A helical minibinder against holo-[acyl-carrier-protein] synthase

The site on holo-[acyl-carrier-protein] synthase from Oceanospirillaceae poses a problem of mixed chemistry. Its strands present hydrophobic side chains next to serine, glutamine and glutamate, and an adjoining loop mixes nonpolar residues with hydroxyls and available backbone groups. A binder has to cover the greasy parts without taking water from polar groups and leaving them unpaired.

The target sequence is: MAVVSETTLPEAFSGVSGIVGIGTDLLDSARIEKAYQRHGERLVKRFLTPAEQQVWQQRGQSINYLAKRYAAKEALAKSLGTGIAKGIGFQQLEVLNDPQGAPMVNLYGAALEKMQQLGGRQALISLSDEGNWIQAFAVLSA

The starting minibinder, 89 residues long, is: SEEEEEELKREIFKLLRRIADNLGKNNQELLDRIEENEPFSADDLFLVLEAMYEVFQKRFPGDTPEEREVRRSYREVRREYEEFRRRNQ

Modelled complex:
Amino acid sequence: MAVVSETTLPEAFSGVSGIVGIGTDLLDSARIEKAYQRHGERLVKRFLTPAEQQVWQQRGQSINYLAKRYAAKEALAKSLGTGIAKGIGFQQLEVLNDPQGAPMVNLYGAALEKMQQLGGRQALISLSDEGNWIQAFAVLSA
Amino acid sequence: SEEEEEELKREIFKLLRRIADNLGKNNQELLDRIEENEPFSADDLFLVLEAMYEVFQKRFPGDTPEEREVRRSYREVRREYEEFRRRNQ
Repeated sequence: MAVVSETTLPEAFSGVSGIVGIGTDLLDSARIEKAYQRHGERLVKRFLTPAEQQVWQQRGQSINYLAKRYAAKEALAKSLGTGIAKGIGFQQLEVLNDPQGAPMVNLYGAALEKMQQLGGRQALISLSDEGNWIQAFAVLSA
Repeated sequence: SEEEEEELKREIFKLLRRIADNLGKNNQELLDRIEENEPFSADDLFLVLEAMYEVFQKRFPGDTPEEREVRRSYREVRREYEEFRRRNQ
């Protein structure tokens, strides 16, 4: 029974441990490809921050990049307990890379406020792909 | 006891590392960062295990020897965790 792993951590949980939020997302990249074929750059502007859009362009407008960012942002939003809802949107959940290539998460606006309410100080994320599967795993730590 | 918790954390991490191998190398980096940023309790690590195992089951719903072993190991670790929780209520 792993249904709880996709959901909000209770407030009491955040007061006991170093983890205050966990979120996952698993998607078929073909779904993102179809969405891009249908909506074009309007989808990109909705999903990606300006900085992410620059990387996307540098990577040849990669569908894989889009899918990874979509999955990452879904996992992050779930780790905040809301999903993409309640004032938390894609532009508030930025995922870039540091010079060593590791994911670097920046939260803004309502997303940042929510993390602070949970007592979180750092977001850790893992992104990977295998075949058509795109997988994201997000941990908010105190 | 503290010794019981440390042994349980070790078993949870062992399984997490095995699952991460199946999910892709970037997950090992996440586990490294978790290990470095401690302290995490056995409760914390078990929640990480639940999340990673959920993804594992979705990606690997088959019945290869590796898939069977991961599921067997998960059931064993879960049983140990539940017993630990019961003893430390």

All structures and binding effects described here are computed, and none has been measured. Each trial mutates the incumbent, the best design so far, and is judged against it.

Trial 1 makes L47Y in the binder's third helix, where Leu47 rests against Phe13 of the target loop. The modelled interaction is essentially unchanged, and the starting design stays the incumbent. Tyr47 keeps that contact and also reaches target Ile22, so there seems to be room for a ring but little to gain from it.

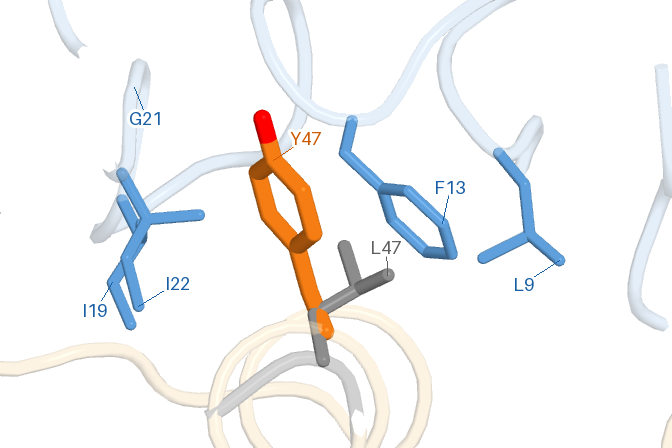
L47Y near target Phe13 and Ile22, with the old side chain gray, the new one orange and target residues blue. In every panel, a dashed line is a polar contact in that particular model; some don't hold up in repeat predictions, and the text doesn't count them.

Trial 2 tests L30I in the second helix. Binder Leu30 lies across Leu124 and Ser126 on a target strand. The mutation is predicted to destabilize the complex severely. The variant cannot be placed reliably, so there are no new contacts to read. Since the two side chains are isomers, shape is the likely issue: isoleucine branches next to the backbone and may fit both the helix and the strand less well.

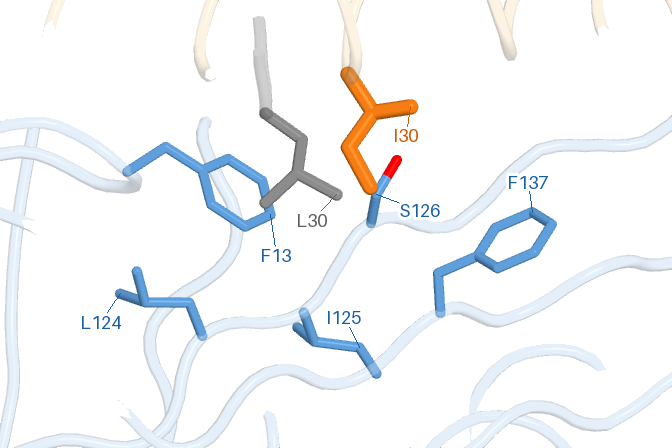
L30I beside target Leu124, Ser126 and Phe137.

In trial 3, D44M replaces a third-helix aspartate that hydrogen bonds to target Ser17 and the backbone of Gly18 while leaning on Ile19. The modelled interaction gets much weaker, and no dependable binding arrangement emerges. Either the loss of hydrogen bonds or the arrival of a long nonpolar chain could be responsible, and this trial cannot separate them.

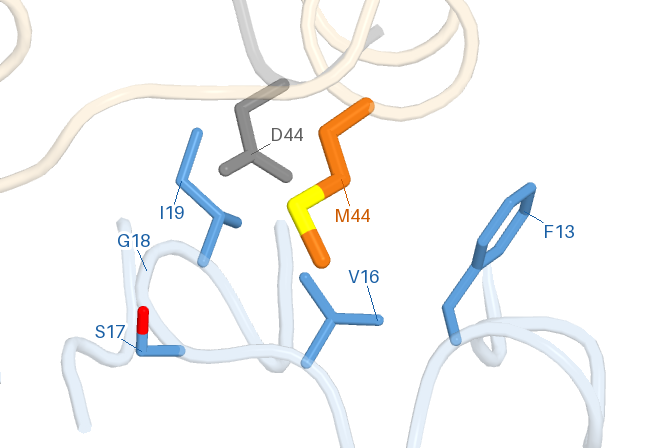
D44M at the target loop containing Ser17, Gly18 and Ile19.

Trial 4 makes A51I, also in the third helix, where the alanine only grazes target Ile22, Thr24 and Phe137. This is predicted to destabilize the complex. Ile51 makes fuller contact with those residues, but binder Asp44 loses its hydrogen bond to the target Gly18 backbone. Extra bulk may prop the helix up, so that local packing comes at a cost two turns away.

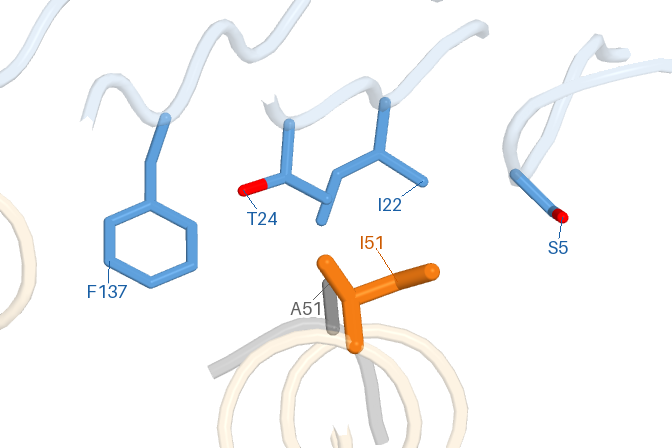
A51I facing target Ile22, Thr24 and Phe137.

Trial 5 moves to the first helix with L23G, removing a leucine in light contact with target Ser128 and Gln135. The modelled interaction weakens. The Gly23 backbone does hydrogen bond to target Ser128, and binder Asn26 gains packing against target Leu127, so the contacts do not explain the loss. Glycine may simply loosen the end of the helix.

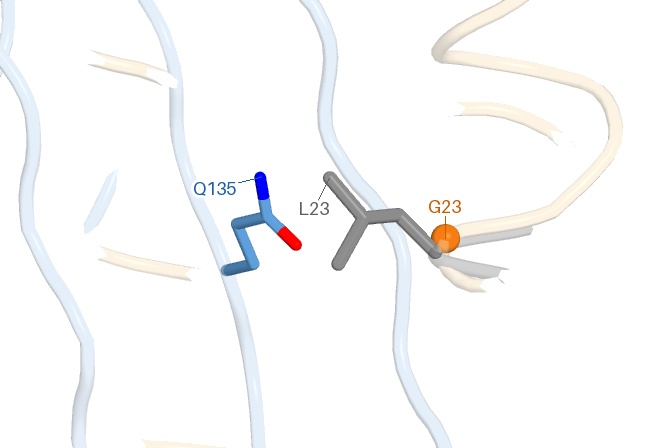
L23G next to target Gln135.

Trial 6 combines D44Q/M52V. Binder Asp44 hydrogen bonds to the target loop, while Met52, further along the third helix, sits against target Phe137. Together the mutations are predicted to destabilize the complex. The binder shifts, Gln44 bonds to the backbone of target Ser17 and Ile19, and Val52 still meets Phe137. The new seating is presumably poorer, but neither mutation can be blamed alone.

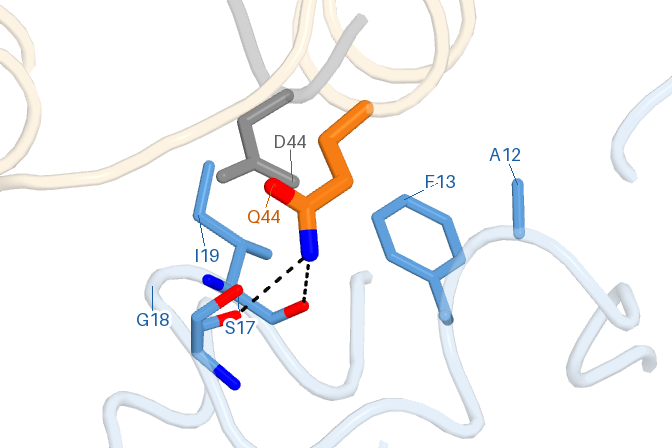
D44Q with target Ser17, Gly18 and Ile19.

Trial 7 makes R59G near the end of the third helix. The arginine lies against target Leu26 and hydrogen bonds to Gln135. The modelled interaction gets weaker. Gly59 has no persistent partner, the binder moves, and its Asp44 loses the bond to target Ser17. This suggests that Arg59 helps position the whole helix.

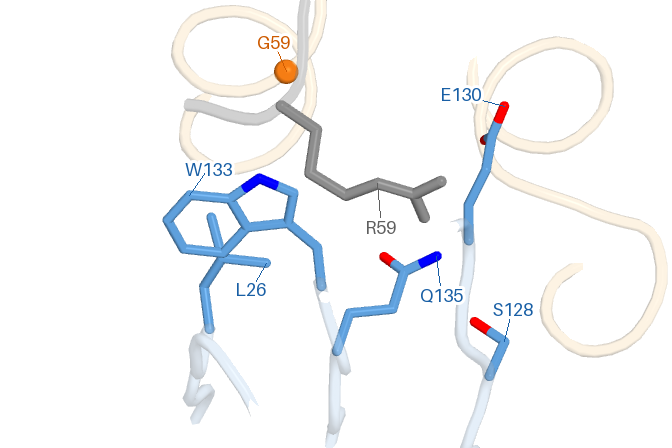
R59G near target Leu26, Glu130, Trp133 and Gln135.

Trial 8 tries D44L, at the aspartate that engages target Ser17, Gly18 and Ile19. A large destabilization is predicted, and the binder's placement becomes uncertain. Leucine branches much as aspartate does but cannot hydrogen bond, so it may cover polar loop groups without satisfying them.

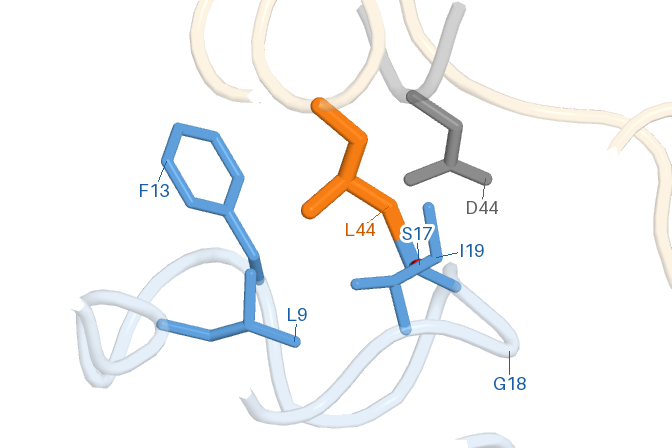
L44 and D44 side chains of the D44L mutation beside target Phe13, Ser17, Gly18 and Ile19.

In trial 9, R59F puts a ring in place of the arginine that contacts target Leu26 and Gln135. The complex is predicted to be less stable. Phe59 lies against target Leu26, Trp133 and Gln135, but the hydrogen bond is gone. Taken with the glycine result, this suggests that the position needs a polar tip as well as reach.

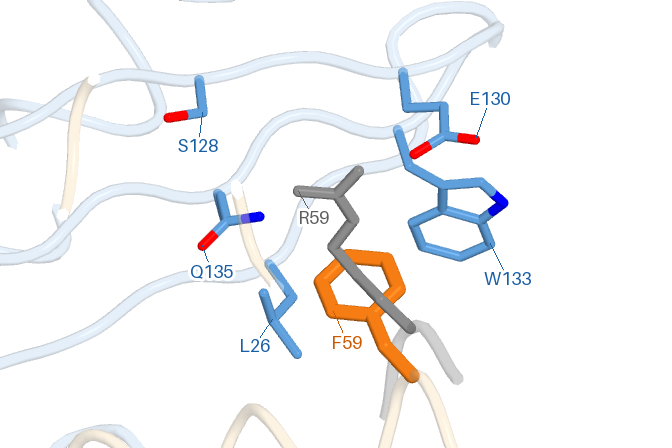
R59F among target Leu26, Trp133 and Gln135.

Trial 10 pairs I34K/A51Y. Binder Ile34, in the second helix, brushes target Leu124 and Val139, and Ala51 is similarly light against target Ile22, Thr24 and Phe137. The modelled interaction gets far weaker, with no trustworthy geometry to inspect. A charge beside hydrophobic residues could be costly, as could a large ring where isoleucine was already unfavorable, but their shares cannot be separated.

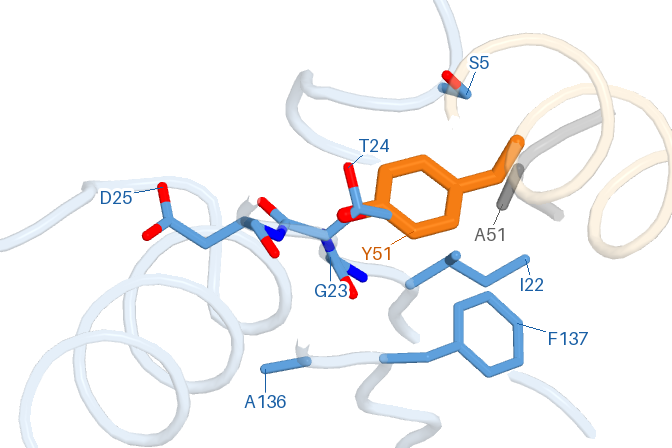
A51Y, with the variant laid onto the earlier design's pose, near target Ile22, Thr24 and Phe137.

Trial 11 makes D44G, deleting the side chain that bonds to target Ser17 and Gly18. Predicted stability is about the same, and the incumbent stays. Gly44 only skims target Phe13, Ser17 and Ile19, while binder Asp43 picks up contact with Phe13. The aspartate's hydrogen bonds therefore look dispensable, and methionine and leucine probably suffer from the nonpolar bulk they bring to this loop.

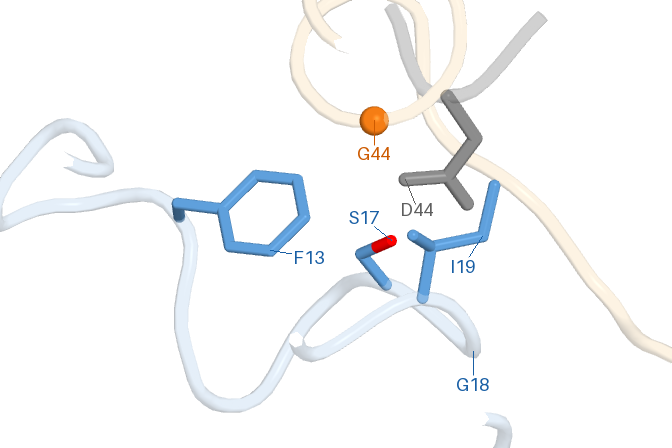
D44G alongside target Phe13, Ser17, Gly18 and Ile19.

Trial 12 combines N26D/M52F. Binder Asn26, in the second helix, bonds through its backbone to target Ser126 and also hydrogen bonds to the Leu127 backbone; binder Met52 touches target Phe137. The pair is predicted to stabilize the complex, and this design becomes the incumbent. Asp26 keeps the Ser126 bond and trades the Leu127 bond for packing against Ser128, while Phe52 meets Phe137. Contact between aromatic rings is a plausible contributor, though either mutation could carry the gain.

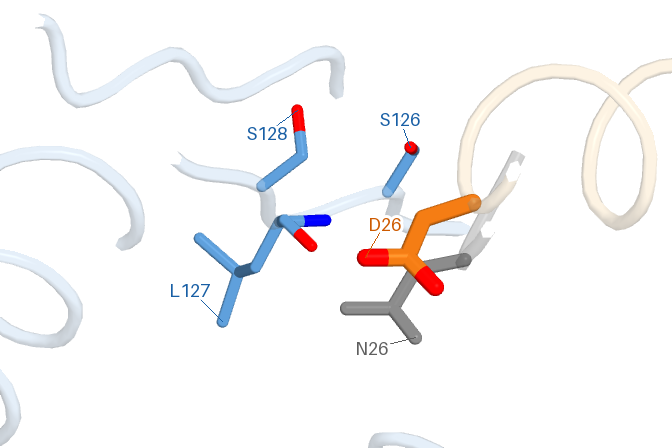
N26D along target Ser126, Leu127 and Ser128.

Trial 13 tests G24L in the loop between the first two helices, where the glycine has no lasting contact with the target. The modelled interaction becomes much weaker. Yet Leu24 meets target Ser128, Asp129, Glu130 and Gln135, binder Val48 and Ala51 settle against target Ile22, and binder Arg59 forms a salt bridge with Glu130. Against that, binder Leu23 loses a backbone hydrogen bond to Gln135. The leucine may distort a turn that needs glycine, or shield acidic groups from water; added contacts are no guarantee of improvement.

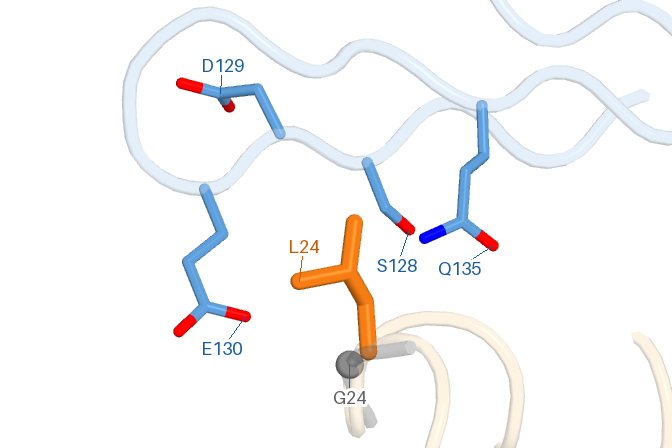
G24L beside target Ser128, Asp129, Glu130 and Gln135.

Trial 14 makes F52L, replacing the ring that rests on target Phe137. This is predicted to destabilize the complex greatly, and the variant has no well-defined bound position. Phenylalanine is clearly preferred to leucine in this background, probably for its reach and flat face. Methionine, also longer than leucine, served in the starting design, and its comparison with phenylalanine is still not isolated.

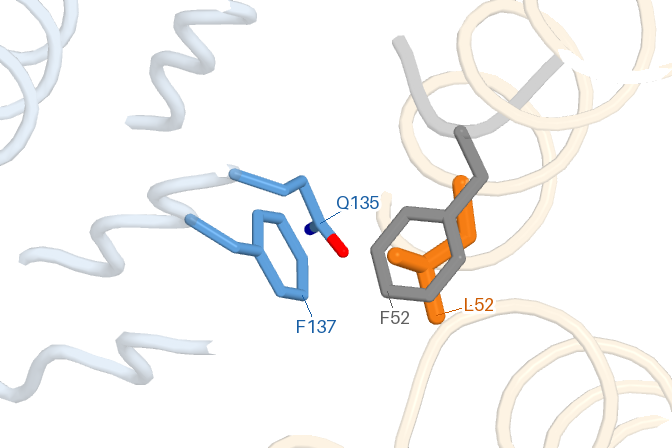
F52L near target Gln135 and Phe137.

In trial 15, N37L changes a residue in the loop after the second helix that has no consistent target partner. The modelled interaction gets stronger, and the mutation joins N26D/M52F in the incumbent. Leu37 lies against target Gln122 and Leu124. It likely extends the hydrophobic edge of the interface without sacrificing an existing contact.

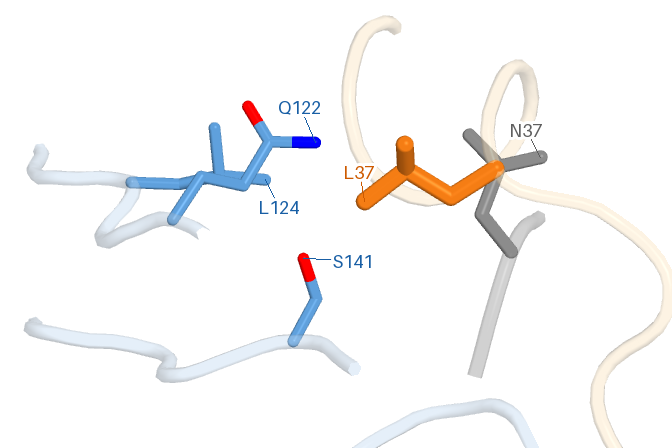
N37L with target Gln122, Leu124 and Ser141.

Trial 16 combines D44M/L47A. In this incumbent, binder Asp44 rests against target Gly18 and Ile19, and Leu47 only just reaches target Ile22. The complex is predicted to be far less stable. Met44 retains contact with Ile19, Ala47 remains marginal against Ile22, and binder Leu37 gains target Ser141. These modest changes hardly explain so large a loss. It agrees with the earlier D44M result, though shortening Leu47 may contribute.

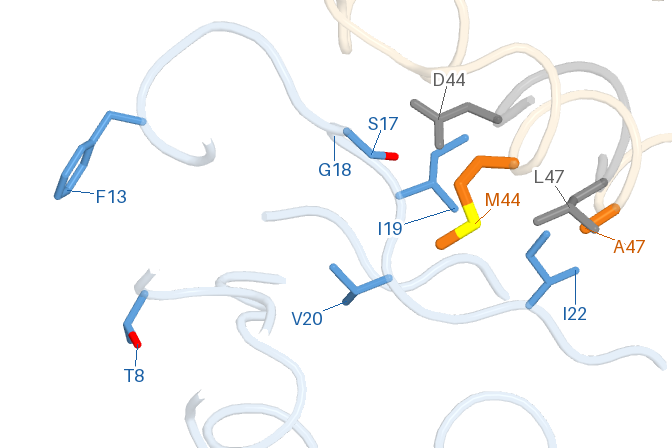
D44M/L47A near target Phe13, Gly18, Ile19 and Ile22.

Trial 17 makes D26E, lengthening by one methylene the residue that touches target Ser128 and bonds through its backbone to Ser126. The modelled interaction gets much stronger, and the variant becomes the incumbent. Glu26 lies against target Leu127 and Ser128, without that backbone bond, and the binder shifts. Its Leu30 and Ile34 gain target Val139 and its Leu37 gains Gly18, while its Phe40 leaves Gly18 and its Asp44 leaves Ile19. Because the charge is unchanged, the benefit probably comes from the extra length and the reseating that accompanies it.

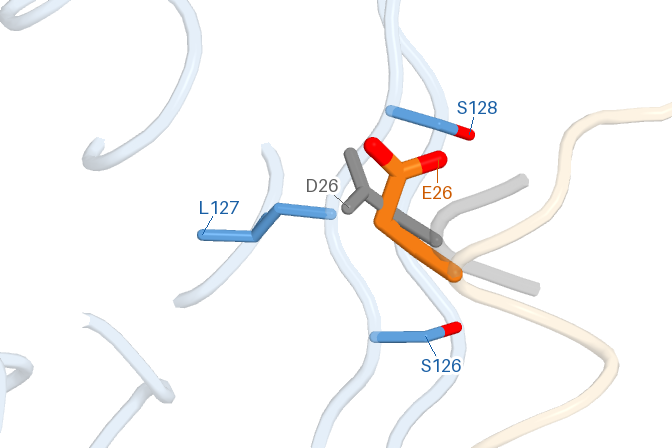
D26E along target Ser126, Leu127 and Ser128.

The best design overall carries N26E/N37L/M52F relative to the start. It is predicted to form a far more stable complex, with a confidently modelled interface. Its sequence is: SEEEEEELKREIFKLLRRIADNLGKENQELLDRIEELEPFSADDLFLVLEAFYEVFQKRFPGDTPEEREVRRSYREVRREYEEFRRRNQ

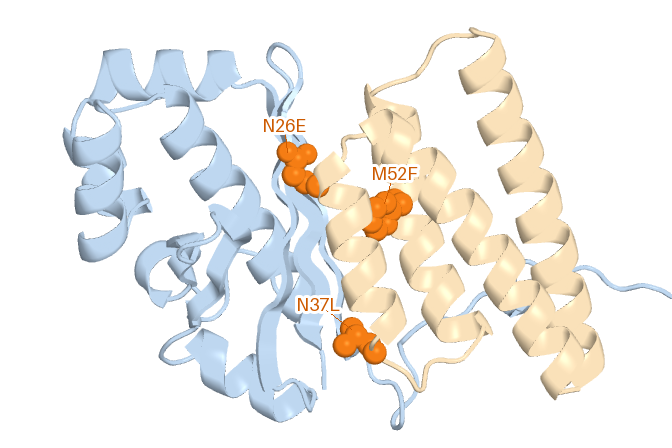
The whole final complex, with the target pale blue, the binder pale orange and the side chains that differ from the start as orange spheres.

The predictions favor a binder that covers the target's strands with hydrophobic side chains of the proper shape. In the final model, binder Leu30 spans target Leu124, Ser126, Phe137 and Val139, with binder Ile34 also on Val139. Binder Leu23, Phe52 and Val55 gather around target Phe137, and Leu37 now reaches target Gly18, Ile19 and Ser141. Binder Phe46, Leu47, Tyr81 and Arg85 cover the target's N-terminal stretch, although only position 47 among these is tested, and it accepts leucine or tyrosine.

Around that core, the predictions favor long polar side chains: glutamate at binder position 26, against target Leu127 and Ser128, and arginine at 59, pairing with target Glu130 and Gln135. Binder Asn27 hydrogen bonds to target Ser126, and Asp44 to target Ser14 and Ser17, though glycine at 44 is tolerated in the starting design. On the binder, the predictions argue for keeping Gly24 and Ala51 small, and for avoiding nonpolar bulk at 44, isoleucine at 30, leucine at 52, glycine at 23, and glycine or phenylalanine at 59.